The target is the PDZ domain of the probable periplasmic serine endoprotease DegP-like from Buchnera aphidicola subsp. Schizaphis graminum. The site considered here comprises a strand near the domain's C-terminus, a neighboring helix and the adjoining loops, and the binder is a nanobody (VHH) of 121 residues.

Target sequence: KNSVSLGDIYTGIEGADLSDCSLNGQKGVKIENIKLNTQASKIGFKKDDIIVEVNQKVINNLNDLKNILDSKPNILVFSVKRG

Starting nanobody sequence: QVQLVESGGGMVQPGGSLRLSCAASGFTFSKYMMSWVRRAPGKGPEWVSVISAKGDKTSYADSVEGRFTISRDNAKNTLYLQMNSLKPEDTALYYCARLGKIENIYLRDYWGQGTQVTVSS

Predicted starting complex, target first:
Amino acid sequence: KNSVSLGDIYTGIEGADLSDCSLNGQKGVKIENIKLNTQASKIGFKKDDIIVEVNQKVINNLNDLKNILDSKPNILVFSVKRG
Amino acid sequence: QVQLVESGGGMVQPGGSLRLSCAASGFTFSKYMMSWVRRAPGKGPEWVSVISAKGDKTSYADSVEGRFTISRDNAKNTLYLQMNSLKPEDTALYYCARLGKIENIYLRDYWGQGTQVTVSS
Repeated sequence: KNSVSLGDIYTGIEGADLSDCSLNGQKGVKIENIKLNTQASKIGFKKDDIIVEVNQKVINNLNDLKNILDSKPNILVFSVKRG
Repeated sequence: QVQLVESGGGMVQPGGSLRLSCAASGFTFSKYMMSWVRRAPGKGPEWVSVISAKGDKTSYADSVEGRFTISRDNAKNTLYLQMNSLKPEDTALYYCARLGKIENIYLRDYWGQGTQVTVSS
């Protein structure tokens, strides 16, 4: 399996399956699936979003994302490329 | 469908002022928090300011607080950034971005093309 549940990386946000992405020169973390009625869906994540930045830091892969989330910042700001 | 179009950038001398606008369409503007983000040459993105959906709550990066004012007109679907006392360090491409929010977690899901602000003597 090439995907990781967001809830396993950060317990405050469940409902998204994630994978590394390098599509058409766009690196990041792709949202493979979103479960309805979860925190991930309620904040506005959608299938095929690519997470490219968290807290002003570029996200190229799951390791980058995990490193930021492991620091347990008080505020999280995700930026996605959609479409 | 969703579109955000920034305008109002330009060249100014240090100490000058500019007012940026962001025209929003394709969604119910009054239901979303909005933000300004900037990218200076050779640097990553820096958040500048955020405003609540109703426009009654605002927040600013330390580097611009006291000089910049975010506002919105929900009847015109337009977001604004009044920039006063501009410094060369404010030179950047300025973006309007839509924010989703739950508690302390935010999602920027749509961005404009940006408008260039250049501050030089």

Residues are numbered sequentially along each chain, not by an antibody scheme. Every structure described, and every gain, loss or neutral effect, is a computational estimate rather than a measurement.

In the starting design, CDR3 runs alongside the target strand, with N104, Y106 and R108 making backbone hydrogen bonds to target L76, F78 and V80. Binder I102, I105 and L107 face the helix around target I43, while D109 and Y110 meet target R82. The framework touches target E53, Q56 and S79. Each trial makes one edit to the parent sequence, meaning the best design up to that point, and is compared with it.

The first trial, R108Y in CDR3, gives a predicted gain. The arginine forms a salt bridge with target E53 and lies against S79. Tyrosine keeps the S79 contact and the backbone hydrogen bonds, and also covers target V77, a nonpolar surface that plausibly suits its ring. Framework R39 takes over the salt bridge, which may offset the loss of the arginine, although binder W47 loses its hydrogen bond to target Q56 and binder W111 leaves S79. The edit is carried forward.

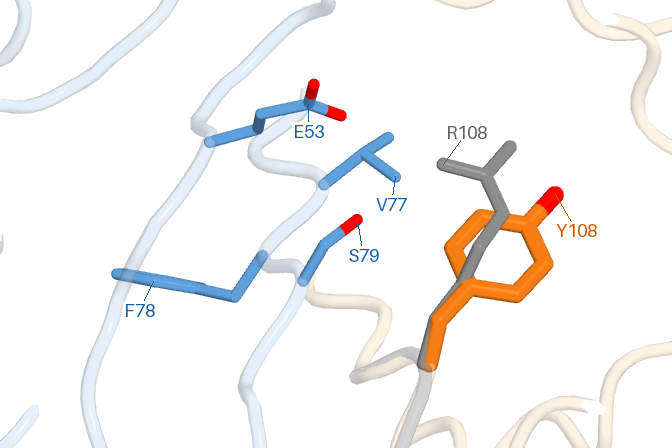
R108Y, with the old side chain in gray, the new one in orange, and target E53, V77, F78 and S79 in blue. Throughout, dashed lines are the polar contacts of just the one model drawn; the description keeps to bonds found in a majority of the models.

K101Q, also in CDR3, scores above the parent sequence. Neither lysine nor glutamine is in steady contact with the target, and elsewhere binder I105 merely shifts from target I13 to G12. Removing a positive charge might matter at a distance, but the contacts do not explain the result. Q101 joins Y108 in the parent sequence.

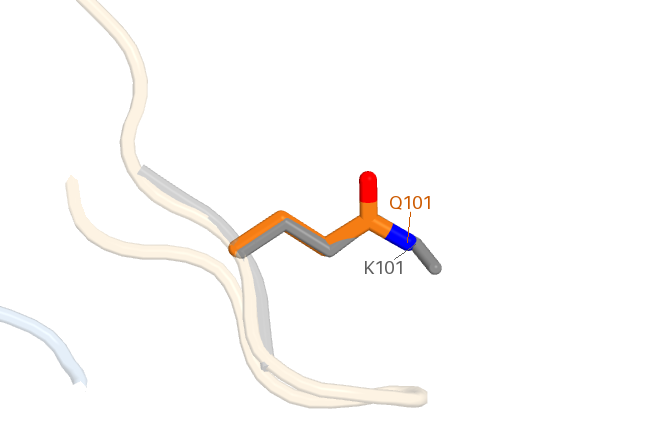
K101Q, with no target residue near enough to be drawn.

Y108R restores the original arginine, and the predicted effect is negative. Arginine reclaims target E53 from binder R39 and hydrogen bonds to target S79, while binder W47 and W111 settle against the target. These additions apparently do not compensate for losing the tyrosine and its contact with target V77, in agreement with the first trial. Y108 stays.

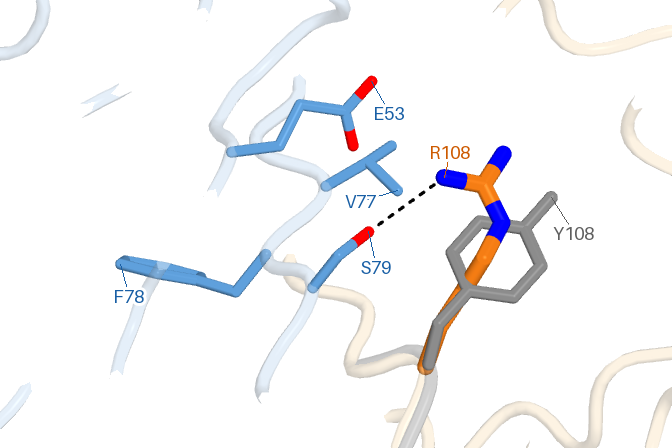
Y108R beside target E53, V77, F78 and S79.

Enlarging the ring with Y108W produces a large predicted loss. Tryptophan preserves the backbone hydrogen bonds and still touches target V77, but no longer rests on target S79. The bulkier indole may sit less well across the strand, so aromatic character alone does not seem sufficient.

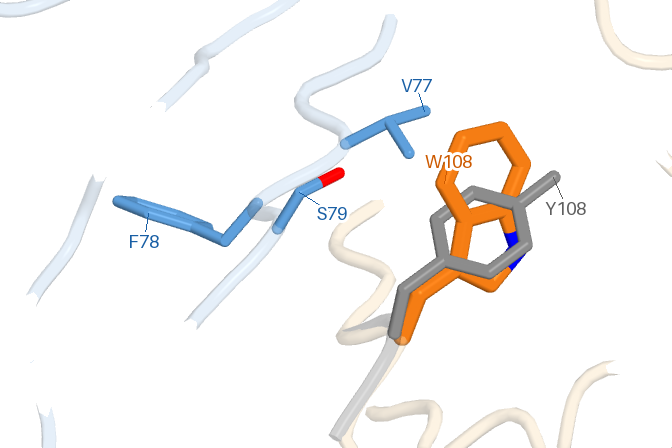
Y108W with target V77, F78 and S79.

The L107S variant is expected to be a much weaker binder. In the parent sequence, this CDR3 leucine lies among target I43, G44, F45, F78 and V80, a largely hydrophobic pocket between helix and strand. With serine, the complex cannot be modelled reliably, so no new contacts can be assigned. A small polar side chain would presumably leave the pocket unfilled.

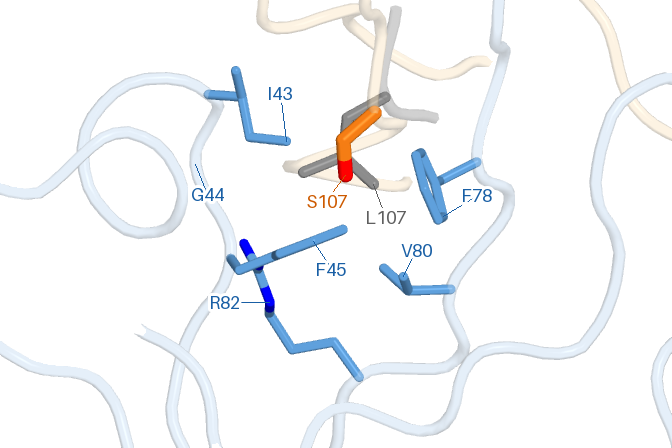
L107S among target I43, G44, F45, F78, V80 and R82.

I102L, where CDR3 meets the target helix, is computed to be neutral. Isoleucine contacts target K42 and I43, whereas leucine contacts Q39 and I43, and framework P45 gains a contact with target Q56. The helix surface seems to accept either aliphatic shape. The parent sequence retains I102.

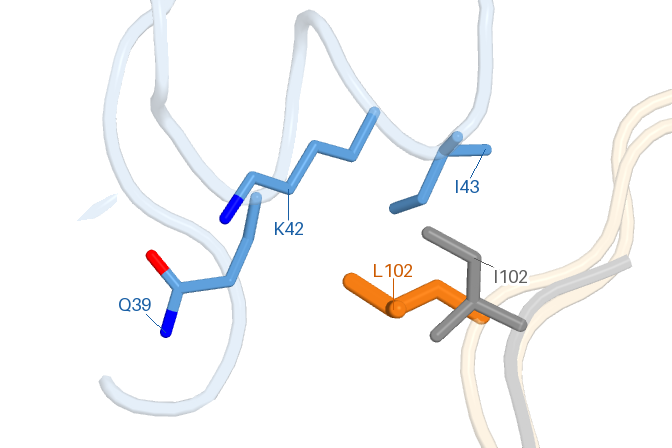
I102L next to target Q39, K42 and I43.

N104L, at the start of the paired stretch of CDR3, scores far below the parent sequence. Both side chains touch target I75, and the backbone pairing with target L76 persists, but leucine cannot reproduce the asparagine's hydrogen bond to the backbone of target N74. Giving up that bond with no new contact at this position may contribute to the loss.

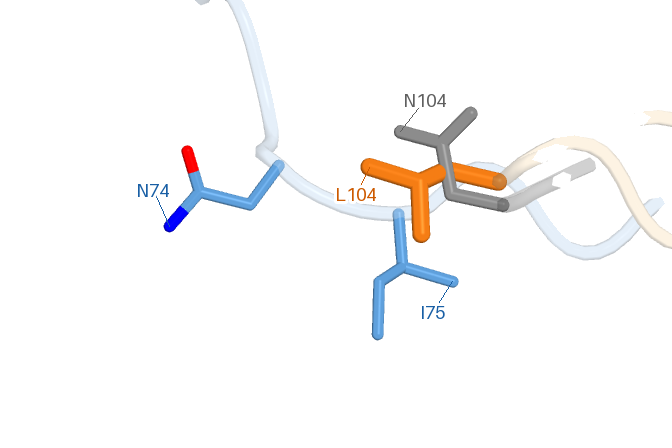
N104L with target N74 and I75.

Shortening the pocket residue through L107V is computed to be strongly unfavorable. Valine still touches target I43, F45, F78 and V80, losing only G44. The modest change in contacts suggests that depth and shape matter: a shorter side chain, branched close to the backbone, may reach the pocket walls without filling the space between them.

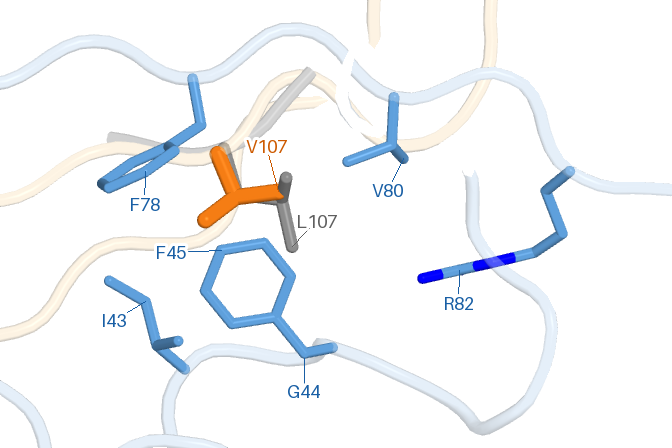
L107V surrounded by target I43, G44, F45, F78, V80 and R82.

For Y108L, the predicted effect is strongly negative. Leucine touches target V77 and S79 as tyrosine does and keeps the same backbone hydrogen bonds, so the contacts alone do not account for the loss. A flat ring may cover this face of the strand better than a branched chain.

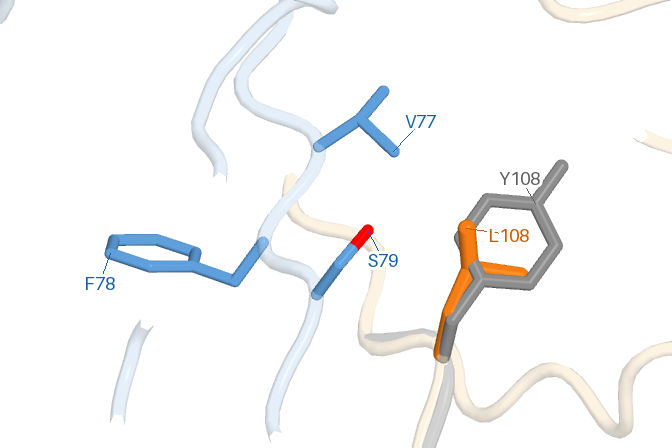
Y108L alongside target V77, F78 and S79.

G100R, in CDR3, is computed to be favorable. Glycine only grazes target I43, whereas arginine lies against G44 in the loop following the target helix. Framework P45 also gains a contact with target Q56, and binder I105 loses one with target L76. No salt bridge appears, so the benefit may come from added packing or a less flexible CDR3. The parent sequence now carries R100, Q101 and Y108.

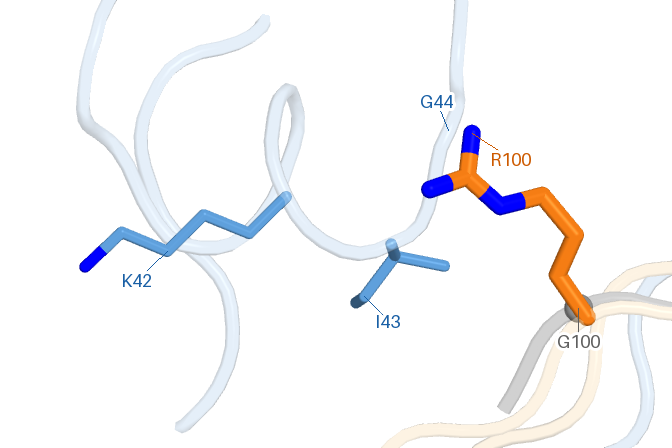
G100R near target K42, I43 and G44.

L107R brings a large predicted loss. In place of the leucine's contacts with the target helix and strand, there is no dependable model of the bound state. The likely difficulty is the cost of burying a long, charged side chain among nonpolar groups.

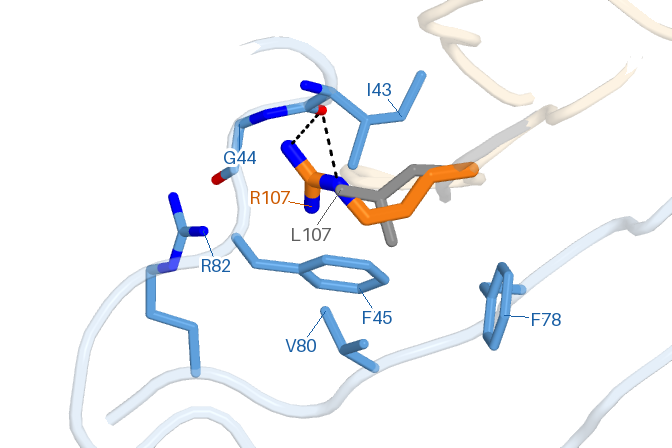
L107R with target I43, G44, F45, F78, V80 and R82.

With L107Q, the design scores far below the parent sequence, and its placement on the target is again uncertain. Glutamine is uncharged and fairly close to leucine in size, which suggests that polarity is itself poorly tolerated in the pocket. Its amide would have to shed water with few partners available in return.

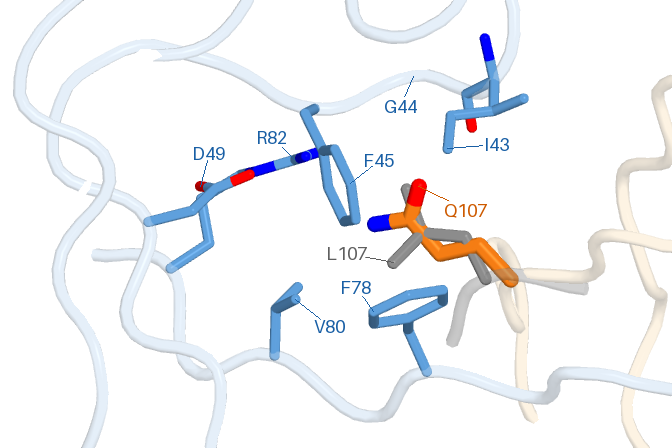
L107Q amid target I43, G44, F45, D49, F78, V80 and R82.

I105M leaves predicted binding essentially unchanged. This CDR3 isoleucine contacts target I13, I43 and F78, while methionine keeps I43 and exchanges the others for G12. The position appears able to accommodate a different hydrophobic shape, but with no advantage, and I105 is kept.

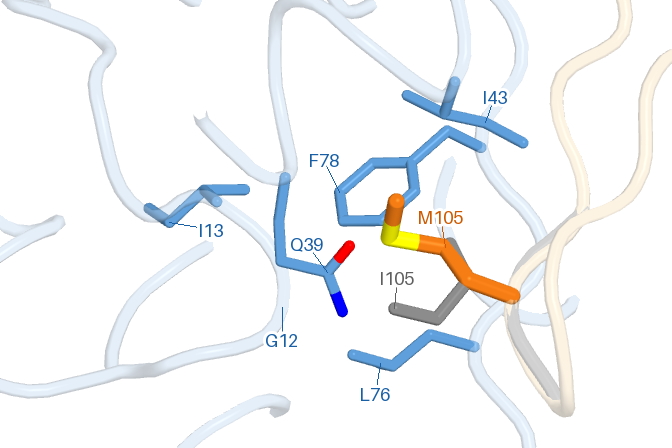
I105M with target G12, I13, Q39, I43, L76 and F78.

Y106L, in the middle of the paired stretch, scores about level with the parent sequence. Leucine gives up the contact with target I75 but retains V77 and the backbone hydrogen bonds to target L76 and F78. The ring therefore seems less important here than at binder position 108. The edit is not carried forward.

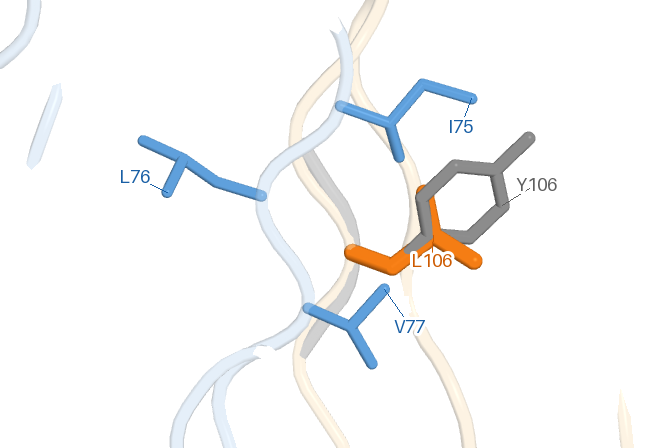
Y106L beside target I75, L76 and V77.

N104L is tried again, now with R100 present, and its predicted effect is neutral. The hydrogen bond to target N74 is lost as before, and the pairing with target L76 holds. In this parent sequence, however, asparagine does not touch target I75, so the leucine's contact there is new and may compensate. The cost of the edit evidently depends on its background. N104 remains.

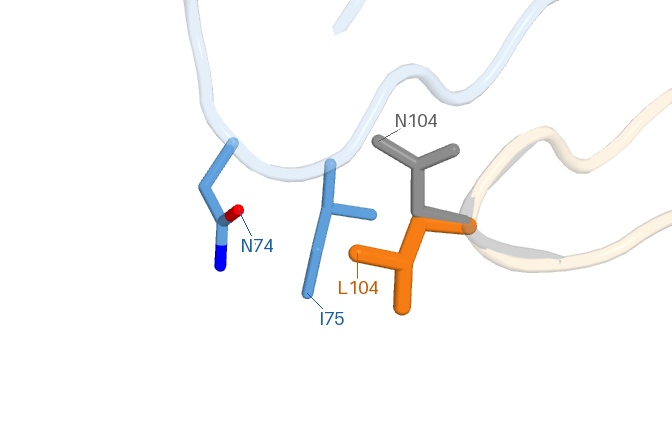
N104L next to target N74 and I75.

The Y108M variant is expected to be a weaker binder. Methionine maintains the backbone hydrogen bonds and the contact with target S79 but misses V77. Since leucine and tryptophan both reach V77 and still fare badly, the preference for tyrosine probably reflects its overall fit more than any single contact.

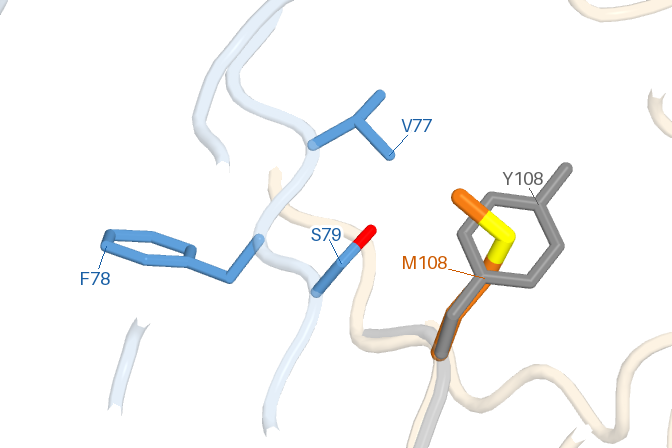
Y108M with target V77, F78 and S79.

Y106N yields neither a predicted gain nor a loss. Asparagine leaves target I75, stays against V77, preserves the strand pairing and adds a hydrogen bond to the backbone of target L76. With aromatic, aliphatic and polar residues all faring alike, this position seems to contribute mainly through its backbone. The parent sequence keeps Y106.

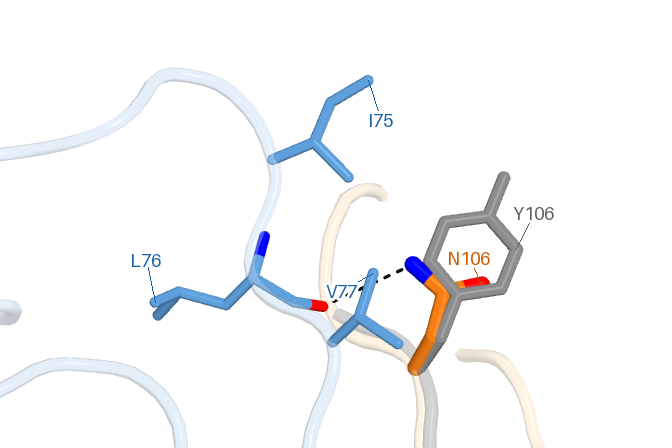
Y106N alongside target I75, L76 and V77.

R98W, at the base of CDR3, is computed to be strongly unfavorable. The arginine lies close to the like charge of target R82, yet replacing it with tryptophan leaves no reliably modelled complex. The contacts offer no explanation. Arginine may support the conformation of CDR3, or the indole may simply be too bulky here.

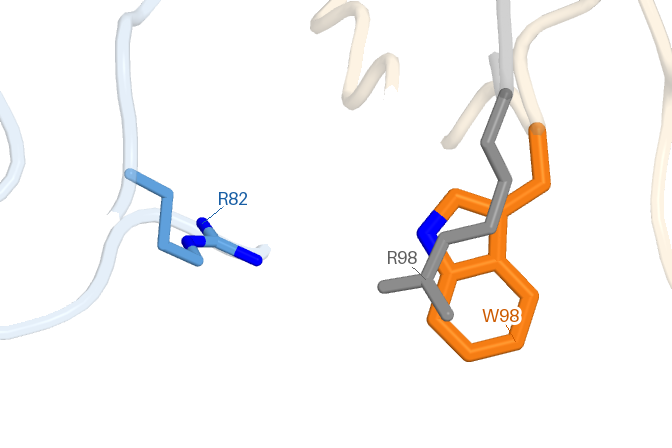
R98W near target R82.

L107F results in a large predicted loss. Phenylalanine touches target I43, G44, F45, F78 and V80, just as leucine does, so the difference is not in which residues it meets. The larger, rigid ring presumably fits the pocket less comfortably, and L107 is retained.

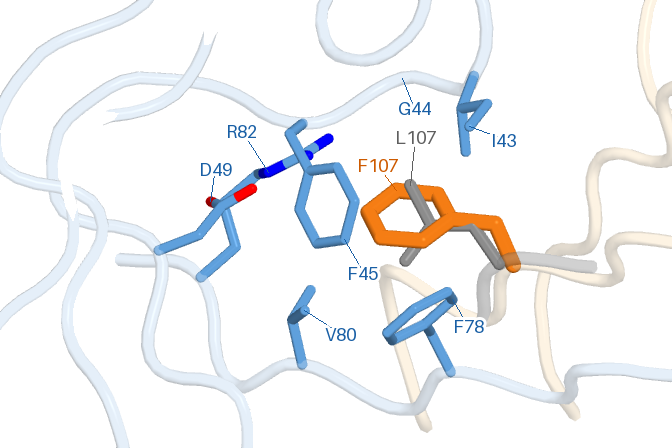
L107F among target I43, G44, F45, D49, F78, V80 and R82.

The best design of the series combines G100R, K101Q and R108Y. It scores far above the starting design, and its interface is predicted with confidence.

Final nanobody sequence: QVQLVESGGGMVQPGGSLRLSCAASGFTFSKYMMSWVRRAPGKGPEWVSVISAKGDKTSYADSVEGRFTISRDNAKNTLYLQMNSLKPEDTALYYCARLRQIENIYLYDYWGQGTQVTVSS

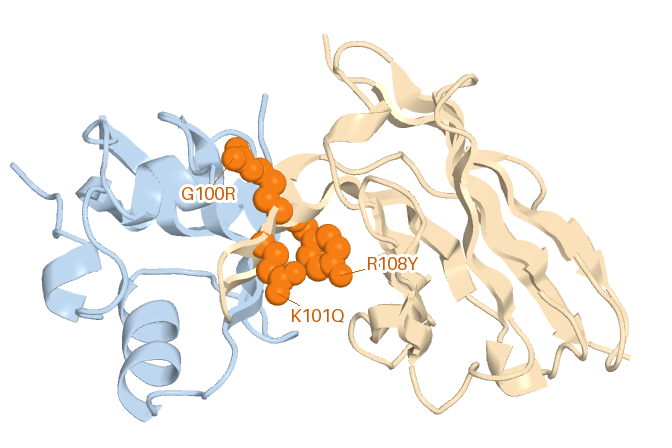
The whole final complex, with the target in pale blue, the binder in pale orange and the side chains that differ from the start as orange spheres.

Taken together, the predictions favor a CDR3 whose backbone at positions 104, 106 and 108 pairs with target L76, F78 and V80, and which places leucine at 107 in the pocket between helix and strand. Smaller, aromatic, polar and charged replacements for that leucine all bring large predicted losses. At binder position 108, tyrosine lying across target V77 and S79 is preferred to arginine and methionine, and strongly preferred to leucine and tryptophan, with framework R39 supplying the salt bridge to target E53. Arginine is favored over glycine at 100, beside target G44, and glutamine over lysine at 101, for reasons the contacts leave open.

There is more latitude at binder positions 102 and 105, which accept the other hydrophobic side chains tried, and at 106, which also accepts a polar one. Asparagine is the safer choice at 104, since leucine is tolerated in only one of the two backgrounds. Binder D109 and Y110 engage target R82 in both the starting and final designs, though no trial tests their contribution. What the predictions most clearly disfavor is replacing the binder's L107, exchanging Y108 for leucine or tryptophan, and putting tryptophan in place of R98.